User: How can a small protein cover exposed hydrophobic side chains on a sheet while also satisfying the charges and backbone groups in the surrounding loops? That is the problem at this site on the molybdopterin synthase sulfur carrier subunit.

The target sequence is: MLWATKKRVGLFAHNSALVVVLYFAKSAELAGVRTETISVPQQITSLQLWEEIVKRHSRLAAIQDQVVFAVRQEYVLLGDQLVVLNPGDEVAVIPPISGG

The starting design, an 86-residue minibinder, is: SLAAYGKGLLELLKDPELRPTVKFLVTLEGMNPEAFERVLAAIGEEARANSEEKARRFRELLADYKERYRDDPARRAAIEEVERLQ

Predicted starting complex, target first:
Amino acid sequence: MLWATKKRVGLFAHNSALVVVLYFAKSAELAGVRTETISVPQQITSLQLWEEIVKRHSRLAAIQDQVVFAVRQEYVLLGDQLVVLNPGDEVAVIPPISGG
Amino acid sequence: SLAAYGKGLLELLKDPELRPTVKFLVTLEGMNPEAFERVLAAIGEEARANSEEKARRFRELLADYKERYRDDPARRAAIEEVERLQ
Repeated sequence: MLWATKKRVGLFAHNSALVVVLYFAKSAELAGVRTETISVPQQITSLQLWEEIVKRHSRLAAIQDQVVFAVRQEYVLLGDQLVVLNPGDEVAVIPPISGG
Repeated sequence: SLAAYGKGLLELLKDPELRPTVKFLVTLEGMNPEAFERVLAAIGEEARANSEEKARRFRELLADYKERYRDDPARRAAIEEVERLQ
């Protein structure tokens, strides 16, 4: 029915965001890029977001137990925590300090 | 304002390769000191890997930040730790 189709189309059309992923030092080395824009669901767990990033850059899996996310001004651990992403949001993949 | 950040940070903001990371560092002001330290250290590592000029600009940033955060013990300690790694 039209209303059911409209709901589903609206969900797909409104639930994705282009976000900017930032990589630093070790995470940039493993990713091979310093920044990139990716399309992800606007509502996603931090672990699911990490899995999307690792799909694109499999070498990042090596630091999974040490990495943290920062989204806007929020420090986010990997897990079941829901992250709401707006278009243009910056997601920092913060690696462990290599020298310390 | 940009005038509050000093020459080192402002020059690094002009570097297309480091600018996204340096801009992100600015957003950590007043936030988690551990994230601040990690991002600050990452910029230093990248600057040293890039050139002696960028490494010098980063040391200028550290000096500016030591003054900026002189009344913030956690951030001052983070800056001093990163300085030790240079």

Expert: Burying nonpolar surface generally favors association, but polar groups that lose their water need new partners. The starting design meets the site mainly with helices 2 and 3 and the loop between them. All structures and binding effects here are predictions, and none is a measurement.

User: What happens on changing binder Phe24 to Asn, in helix 2?

Expert: Computed binding goes down. The ring lies against target Leu22, Ala70, Ala92 and the target's own Phe24, whereas the Asn design cannot be placed reliably. A small polar amide probably suits this hydrophobic patch poorly. The starting design remains the current lead.

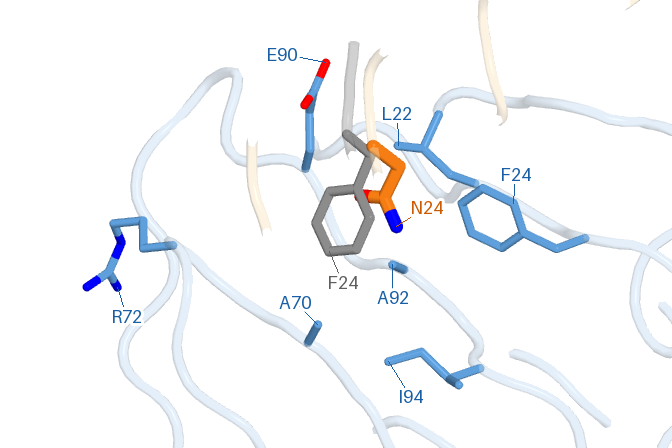
Binder Phe24 to Asn, with the old side chain gray, the new one orange, and target residues including Leu22, Phe24, Ala70 and Ala92 blue. The close-ups each come from a single predicted structure, whose polar contacts are dashed; the text goes by what most predictions agree on, which may be fewer bonds.

User: And binder Leu85 to Pro, in helix 5?

Expert: Predicted affinity is lower. Leu85 only grazes target Ile97, yet with Pro the binder has no dependable position. So marginal a contact hardly explains this, though proline may disturb the end of the helix.

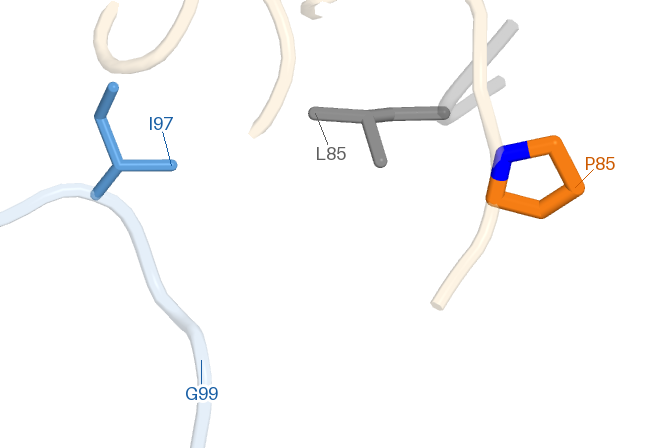
Binder Leu85 to Pro, with target Ile97 and Gly99.

User: What about reversing a loop charge, with binder Glu17 to Lys?

Expert: This lowers computed binding. The backbone of Glu17 hydrogen-bonds to target Arg34, and the modelled complex becomes uncertain with Lys. Since Lys has the same backbone, the cause may be a positive charge placed near that arginine.

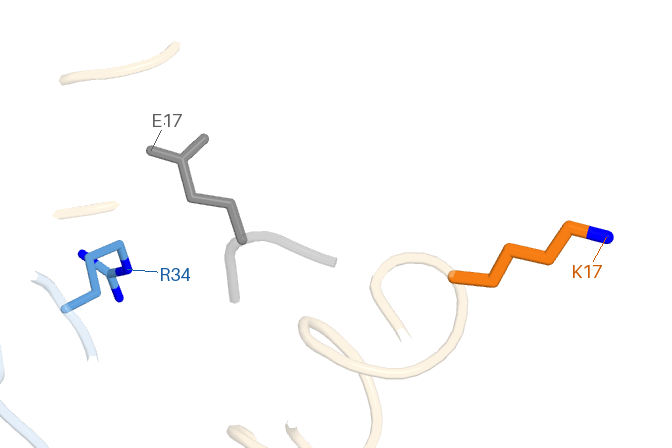
Binder Glu17 to Lys, overlaid on the earlier design's pose, with target Arg34.

User: Suppose the binder takes both Thr27 to Lys in helix 2 and Met31 to Lys in the following loop?

Expert: Predicted affinity is much higher, and this design becomes the current lead. Thr27 scarcely reaches target Gln73, while Lys27 rests against it and forms a salt bridge with target Glu90. Met31 touches target Gln73 and Glu74; Lys31 keeps the former contact and makes a salt bridge with the latter.

Lysine plausibly fits because its long hydrocarbon stem can pack while its charged tip reaches an acid. Binder Phe24 and Leu28 also gain contact with target Gln73. The replacements arrive together, so their shares cannot be separated here.

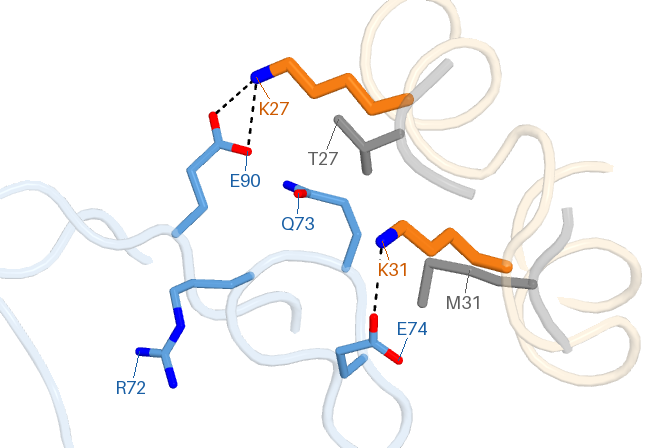
Binder Thr27 to Lys and Met31 to Lys, with target Gln73, Glu74 and Glu90.

User: With those lysines in place, what does binder Arg38 to Ala do in helix 3?

Expert: Computed binding goes down sharply. Arg38 hydrogen-bonds to the backbone of target Gln66, Ile94 and Pro95, and lies along target Val68, Ile94 and Ile97. Ala has neither the reach nor the side-chain donors for this, which probably explains why no convincing complex emerges.

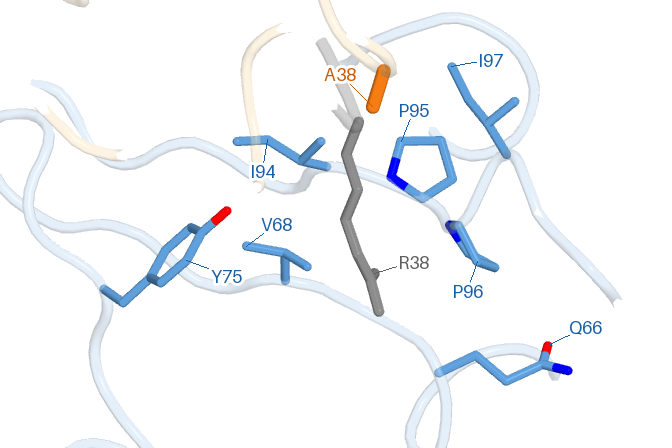
Binder Arg38 to Ala, with target Gln66, Val68, Ile94, Pro95 and Ile97.

User: How about binder Phe24 to Val together with Ala41 to Met, in helix 3?

Expert: The pair gives far lower predicted affinity. In the current lead, binder Phe24 covers the hydrophobic patch and Ala41 touches target Ile97; afterwards, the binder's placement is unclear. Val may be too short or Met too bulky, and either could be responsible.

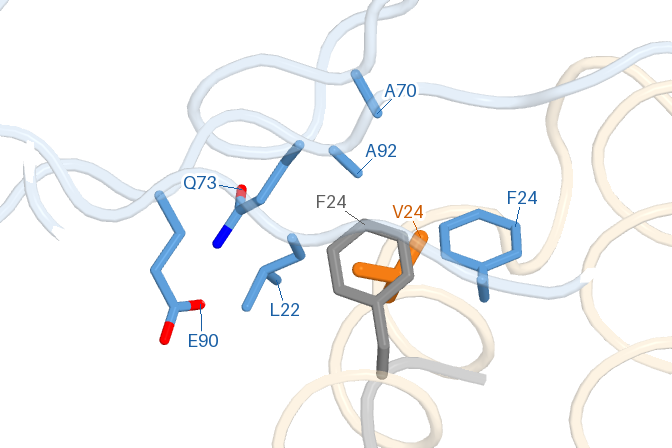
Binder Phe24 to Val, with target Leu22, Phe24, Ala70 and Ala92.

User: What follows from binder Asn32 to Ile in the loop and Glu34 to Phe in helix 3?

Expert: Computed binding goes down. Both positions still touch target Tyr75, and Phe34 adds target Val68, but the hydrogen bond from Glu34 to that tyrosine disappears. So does the bond from binder Glu17 to target Arg34. The added nonpolar contact apparently fails to repay these losses.

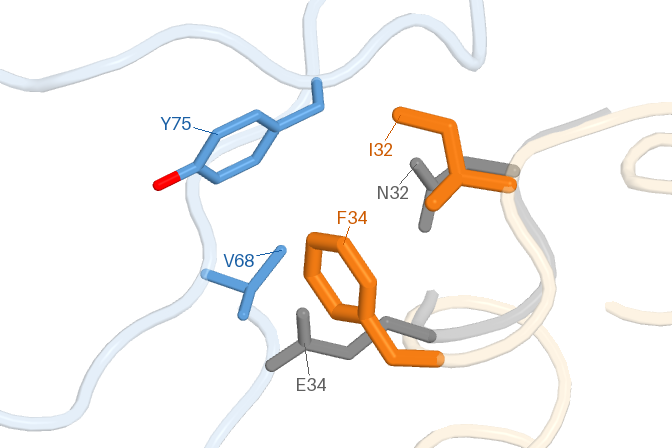
Binder Asn32 to Ile and Glu34 to Phe, with target Val68 and Tyr75.

User: And binder Leu28 to Val, in helix 2?

Expert: Predicted affinity is much lower. Either residue contacts target Gln73, so the local contacts do not explain the size of the drop. Elsewhere, binder Glu34 loses its hydrogen bond to target Tyr75. Val is shorter and less favorable in helices, and might alter how the helices sit.

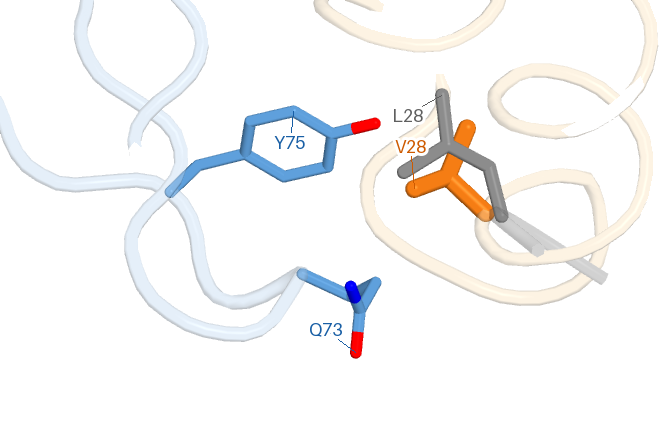
Binder Leu28 to Val, with target Gln73 and Tyr75.

User: In the same helix, what does binder Thr21 to His do?

Expert: Computed binding goes up, and His21 joins the lysines in the current lead. Thr21 simply leans on target Phe24. His keeps that contact, hydrogen-bonds to the backbone of target Tyr23 and Arg34, and also touches and bonds to that arginine's side chain. A flat ring with polar nitrogens seems well matched to this border between hydrophobic surface and exposed backbone.

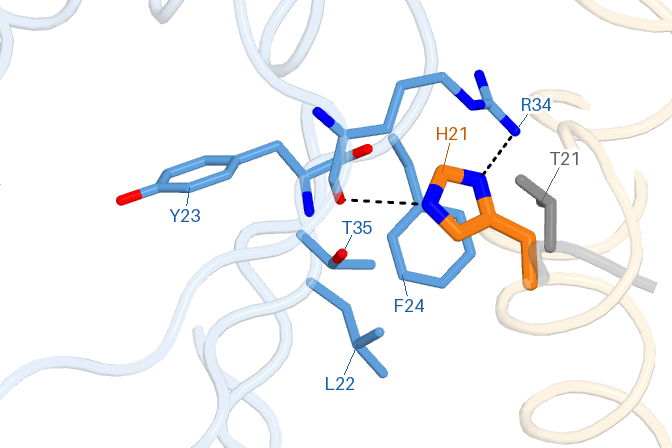
Binder Thr21 to His, with target Tyr23, Phe24 and Arg34.

User: What about binder Asn50 to Glu, in helix 3?

Expert: The result is lower predicted affinity. Asn50 has no consistent partner, and Glu50 gains a salt bridge with target Arg34. However, that arginine loses its salt bridge with binder Glu46 and its side-chain hydrogen bond with binder His21. The new acid appears to compete for a residue already engaged.

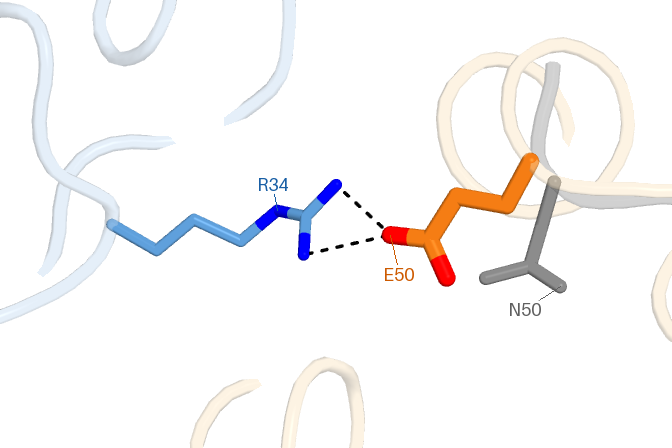
Binder Asn50 to Glu, with target Arg34.

User: How does binder Phe24 to Met fare?

Expert: Computed binding goes down a long way. Met still reaches target Leu22, Phe24 and Ala92 but misses target Gln73, and the salt bridge from binder Lys31 to target Glu74 is lost. Hydrophobicity alone seems insufficient here; the broad, rigid ring may also help position its neighbors.

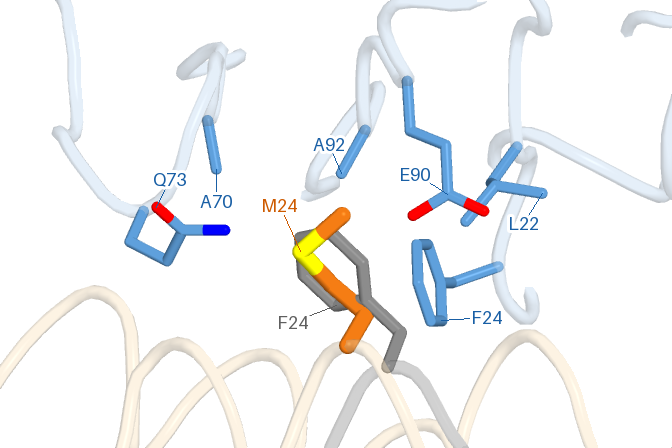
Binder Phe24 to Met, with target Leu22, Phe24, Gln73 and Ala92.

User: And binder Leu18 to Met in helix 2, combined with Arg38 to Lys?

Expert: Predicted affinity is lower than for the current lead. Binder position 18 only brushes target Arg34 either way. Lys38 touches target Tyr75 and Ile94 but makes none of arginine's backbone hydrogen bonds. This suggests that charge cannot substitute for the branched guanidinium group, although Met18 may contribute.

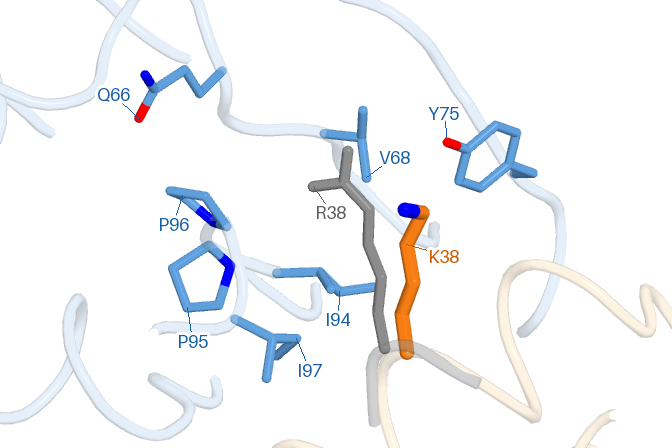
Binder Arg38 to Lys, with target Gln66, Tyr75, Ile94 and Pro95.

User: What happens with binder Lys27 to Ser?

Expert: Computed binding goes down steeply. Ser still touches target Gln73 and even hydrogen-bonds to it, but the salt bridge to target Glu90 is gone, as is that between binder Lys31 and target Glu74. This single replacement shows that Lys27 matters in the predictions, probably through both charge and reach.

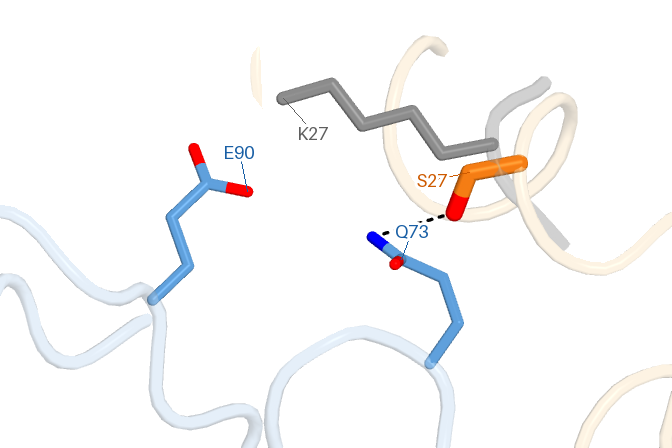
Binder Lys27 to Ser, with target Gln73 and Glu90.

User: What about binder Arg38 to Ile with Glu45 to Gln, both in helix 3?

Expert: That design has much lower predicted affinity. Of arginine's contacts, Ile38 retains only the packing against target Ile94. Glu45 hydrogen-bonds to target Ser98, whereas Gln45 merely skims target Ala25. Both positions give up polar contacts, so neither can take all the blame.

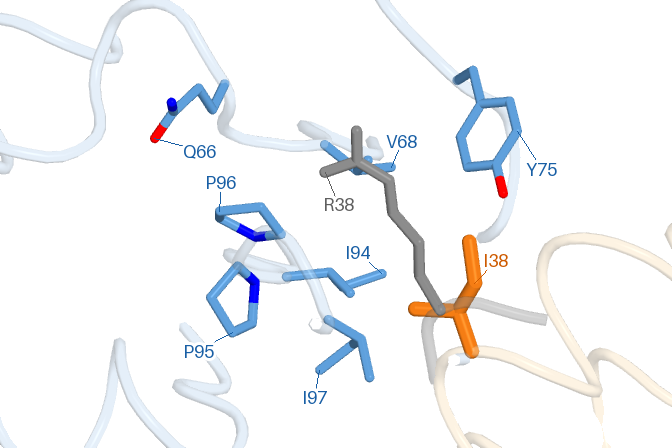
Binder Arg38 to Ile, with target Gln66, Val68, Ile94 and Pro95.

User: And binder Arg38 to Leu with Ile43 to Met, in that same helix?

Expert: Computed binding goes down. Leu38 preserves the packing against target Val68, Ile94 and Ile97, and Met43 reaches target Phe24, where Ile43 has no lasting contact. With the nonpolar contacts largely covered, arginine's missing backbone hydrogen bonds are a likely cause, though the pair does not isolate it.

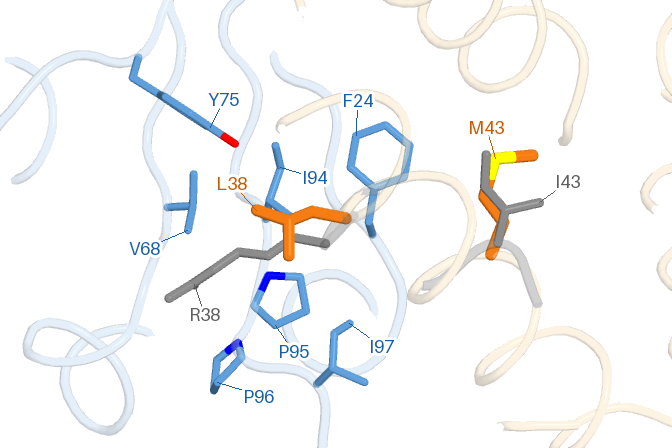
Binder Arg38 to Leu and Ile43 to Met, with target Phe24, Val68, Ile94 and Ile97.

User: How does the binder respond to His21 to Glu plus Val39 to Tyr, in helix 3?

Expert: Predicted affinity is far lower. In the current lead, His21 bonds to the target backbone and Val39 nestles against target Phe24 and Ile94; the new design finds no trustworthy arrangement. Glu may be unable to reproduce the ring's bonding, Tyr may crowd the interface, or both.

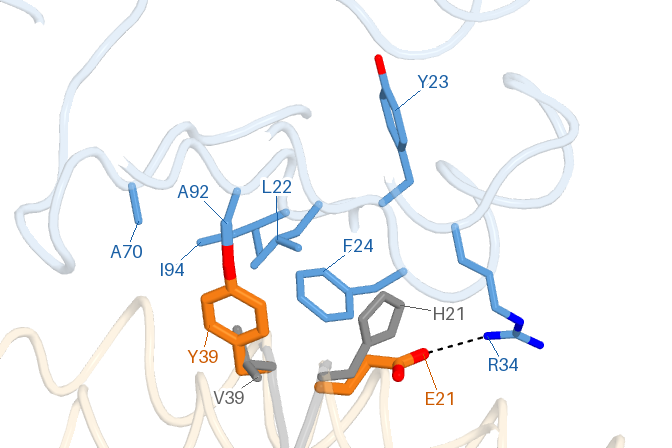
Binder His21 to Glu and Val39 to Tyr, with target Tyr23, Phe24, Arg34 and Ile94.

User: What does binder Glu46 to Met do, further along helix 3?

Expert: It brings computed binding down. Glu46 touches target Ala25, hydrogen-bonds to its backbone and forms a salt bridge with target Arg34. Met lies against target Phe24, Ala25 and Arg34 without those polar bonds, suggesting that this spot prefers a carboxylate to extra packing.

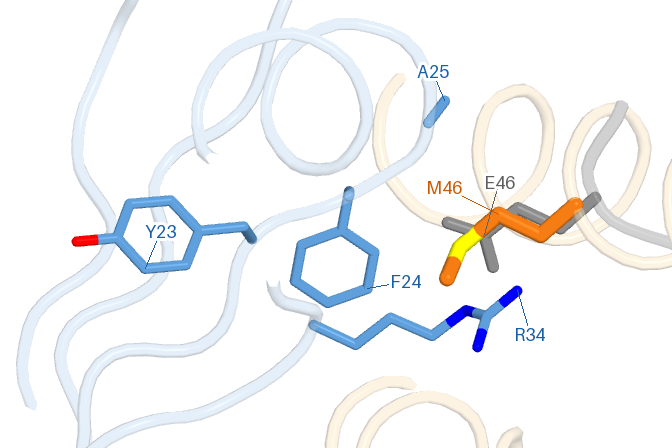
Binder Glu46 to Met, with target Phe24, Ala25 and Arg34.

User: And binder Ala35 to Ile, early in helix 3?

Expert: Predicted affinity is higher, so the current lead now carries Ile35 too. Ala35 makes no stable target contact in the preceding lead, while Ile reaches target Val68, Glu74 and Tyr75. The larger side chain probably fills unused space. Binder His21 also gains target Leu22 and binder Arg38 gains target Pro96, although binder Asn32 leaves target Tyr75.

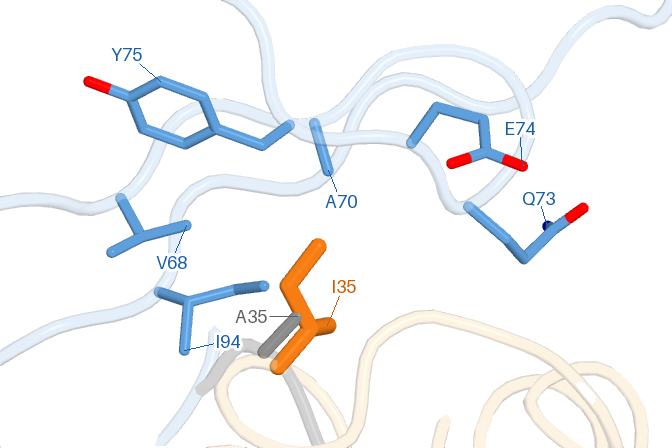
Binder Ala35 to Ile, with target Val68, Glu74 and Tyr75.

User: What about binder His21 to Ser together with Glu37 to Trp, in helix 3?

Expert: Computed binding goes down. Ser21 keeps contact with target Phe24 but loses target Leu22 and the backbone bonds to target Tyr23 and Arg34. Trp37 touches target Ile97, just as Glu37 does. Losing histidine's contacts is a plausible cause, but an effect of Trp cannot be excluded.

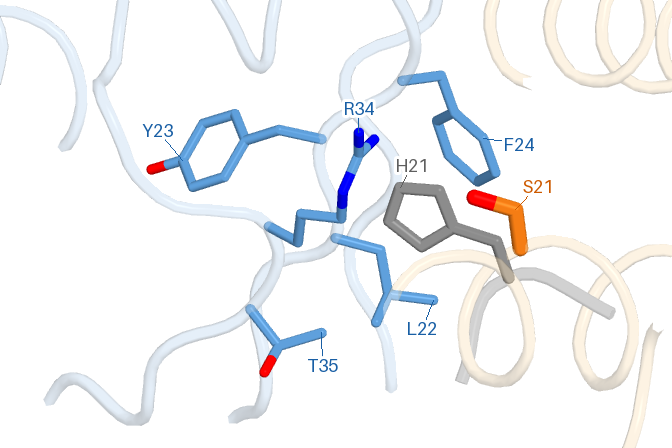
Binder His21 to Ser, with target Leu22, Tyr23, Phe24 and Arg34.

User: Which design ranks highest overall?

Expert: The binder carrying Thr21 to His, Thr27 to Lys, Met31 to Lys and Ala35 to Ile. Its predicted affinity is much higher than the starting design's, and its interface is modelled with confidence.

Its sequence is: SLAAYGKGLLELLKDPELRPHVKFLVKLEGKNPEIFERVLAAIGEEARANSEEKARRFRELLADYKERYRDDPARRAAIEEVERLQ

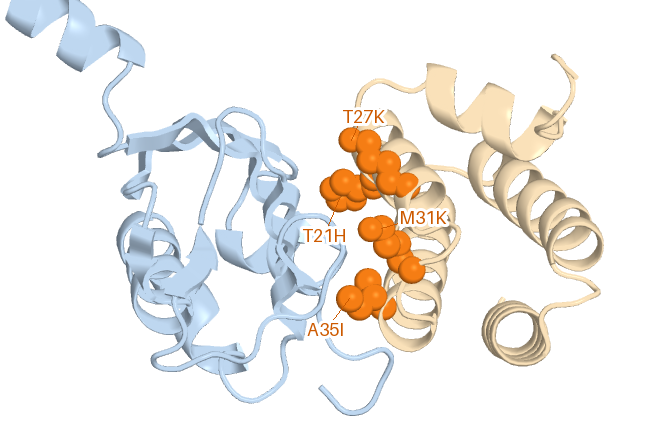
The whole final complex, with the target pale blue, the binder pale orange and side chains that differ from the start as orange spheres.

User: So what does this target want from a binder?

Expert: The predictions favor an aromatic center surrounded by well-matched polar groups. Binder Phe24 covers the patch around target Leu22, Phe24 and Ala92, while binder Arg38 combines packing with hydrogen bonds to the backbone of target Gln66, Ile94 and Pro95.

Around these, they favor long positive side chains at binder positions 27 and 31, facing target Glu90 and Glu74, with the evidence clearest for 27. Near target Arg34, the preferred binder residues are a hydrogen-bonding ring, His21, and an acid, Glu46. Binder Leu28 against target Gln73 and binder Ile35 against target Val68 and Tyr75 complete the packing.

On the binder, the predictions argue against smaller or more flexible substitutes for Phe24, replacing Arg38 with charge or hydrophobic bulk alone, and shortening Lys27 or Leu28. They also disfavor Lys at 17, a competing acid at 50 and proline at 85. Across these designs, an added contact tends not to raise computed binding when it displaces the bonds made by binder His21, Lys27, Arg38 or Glu46.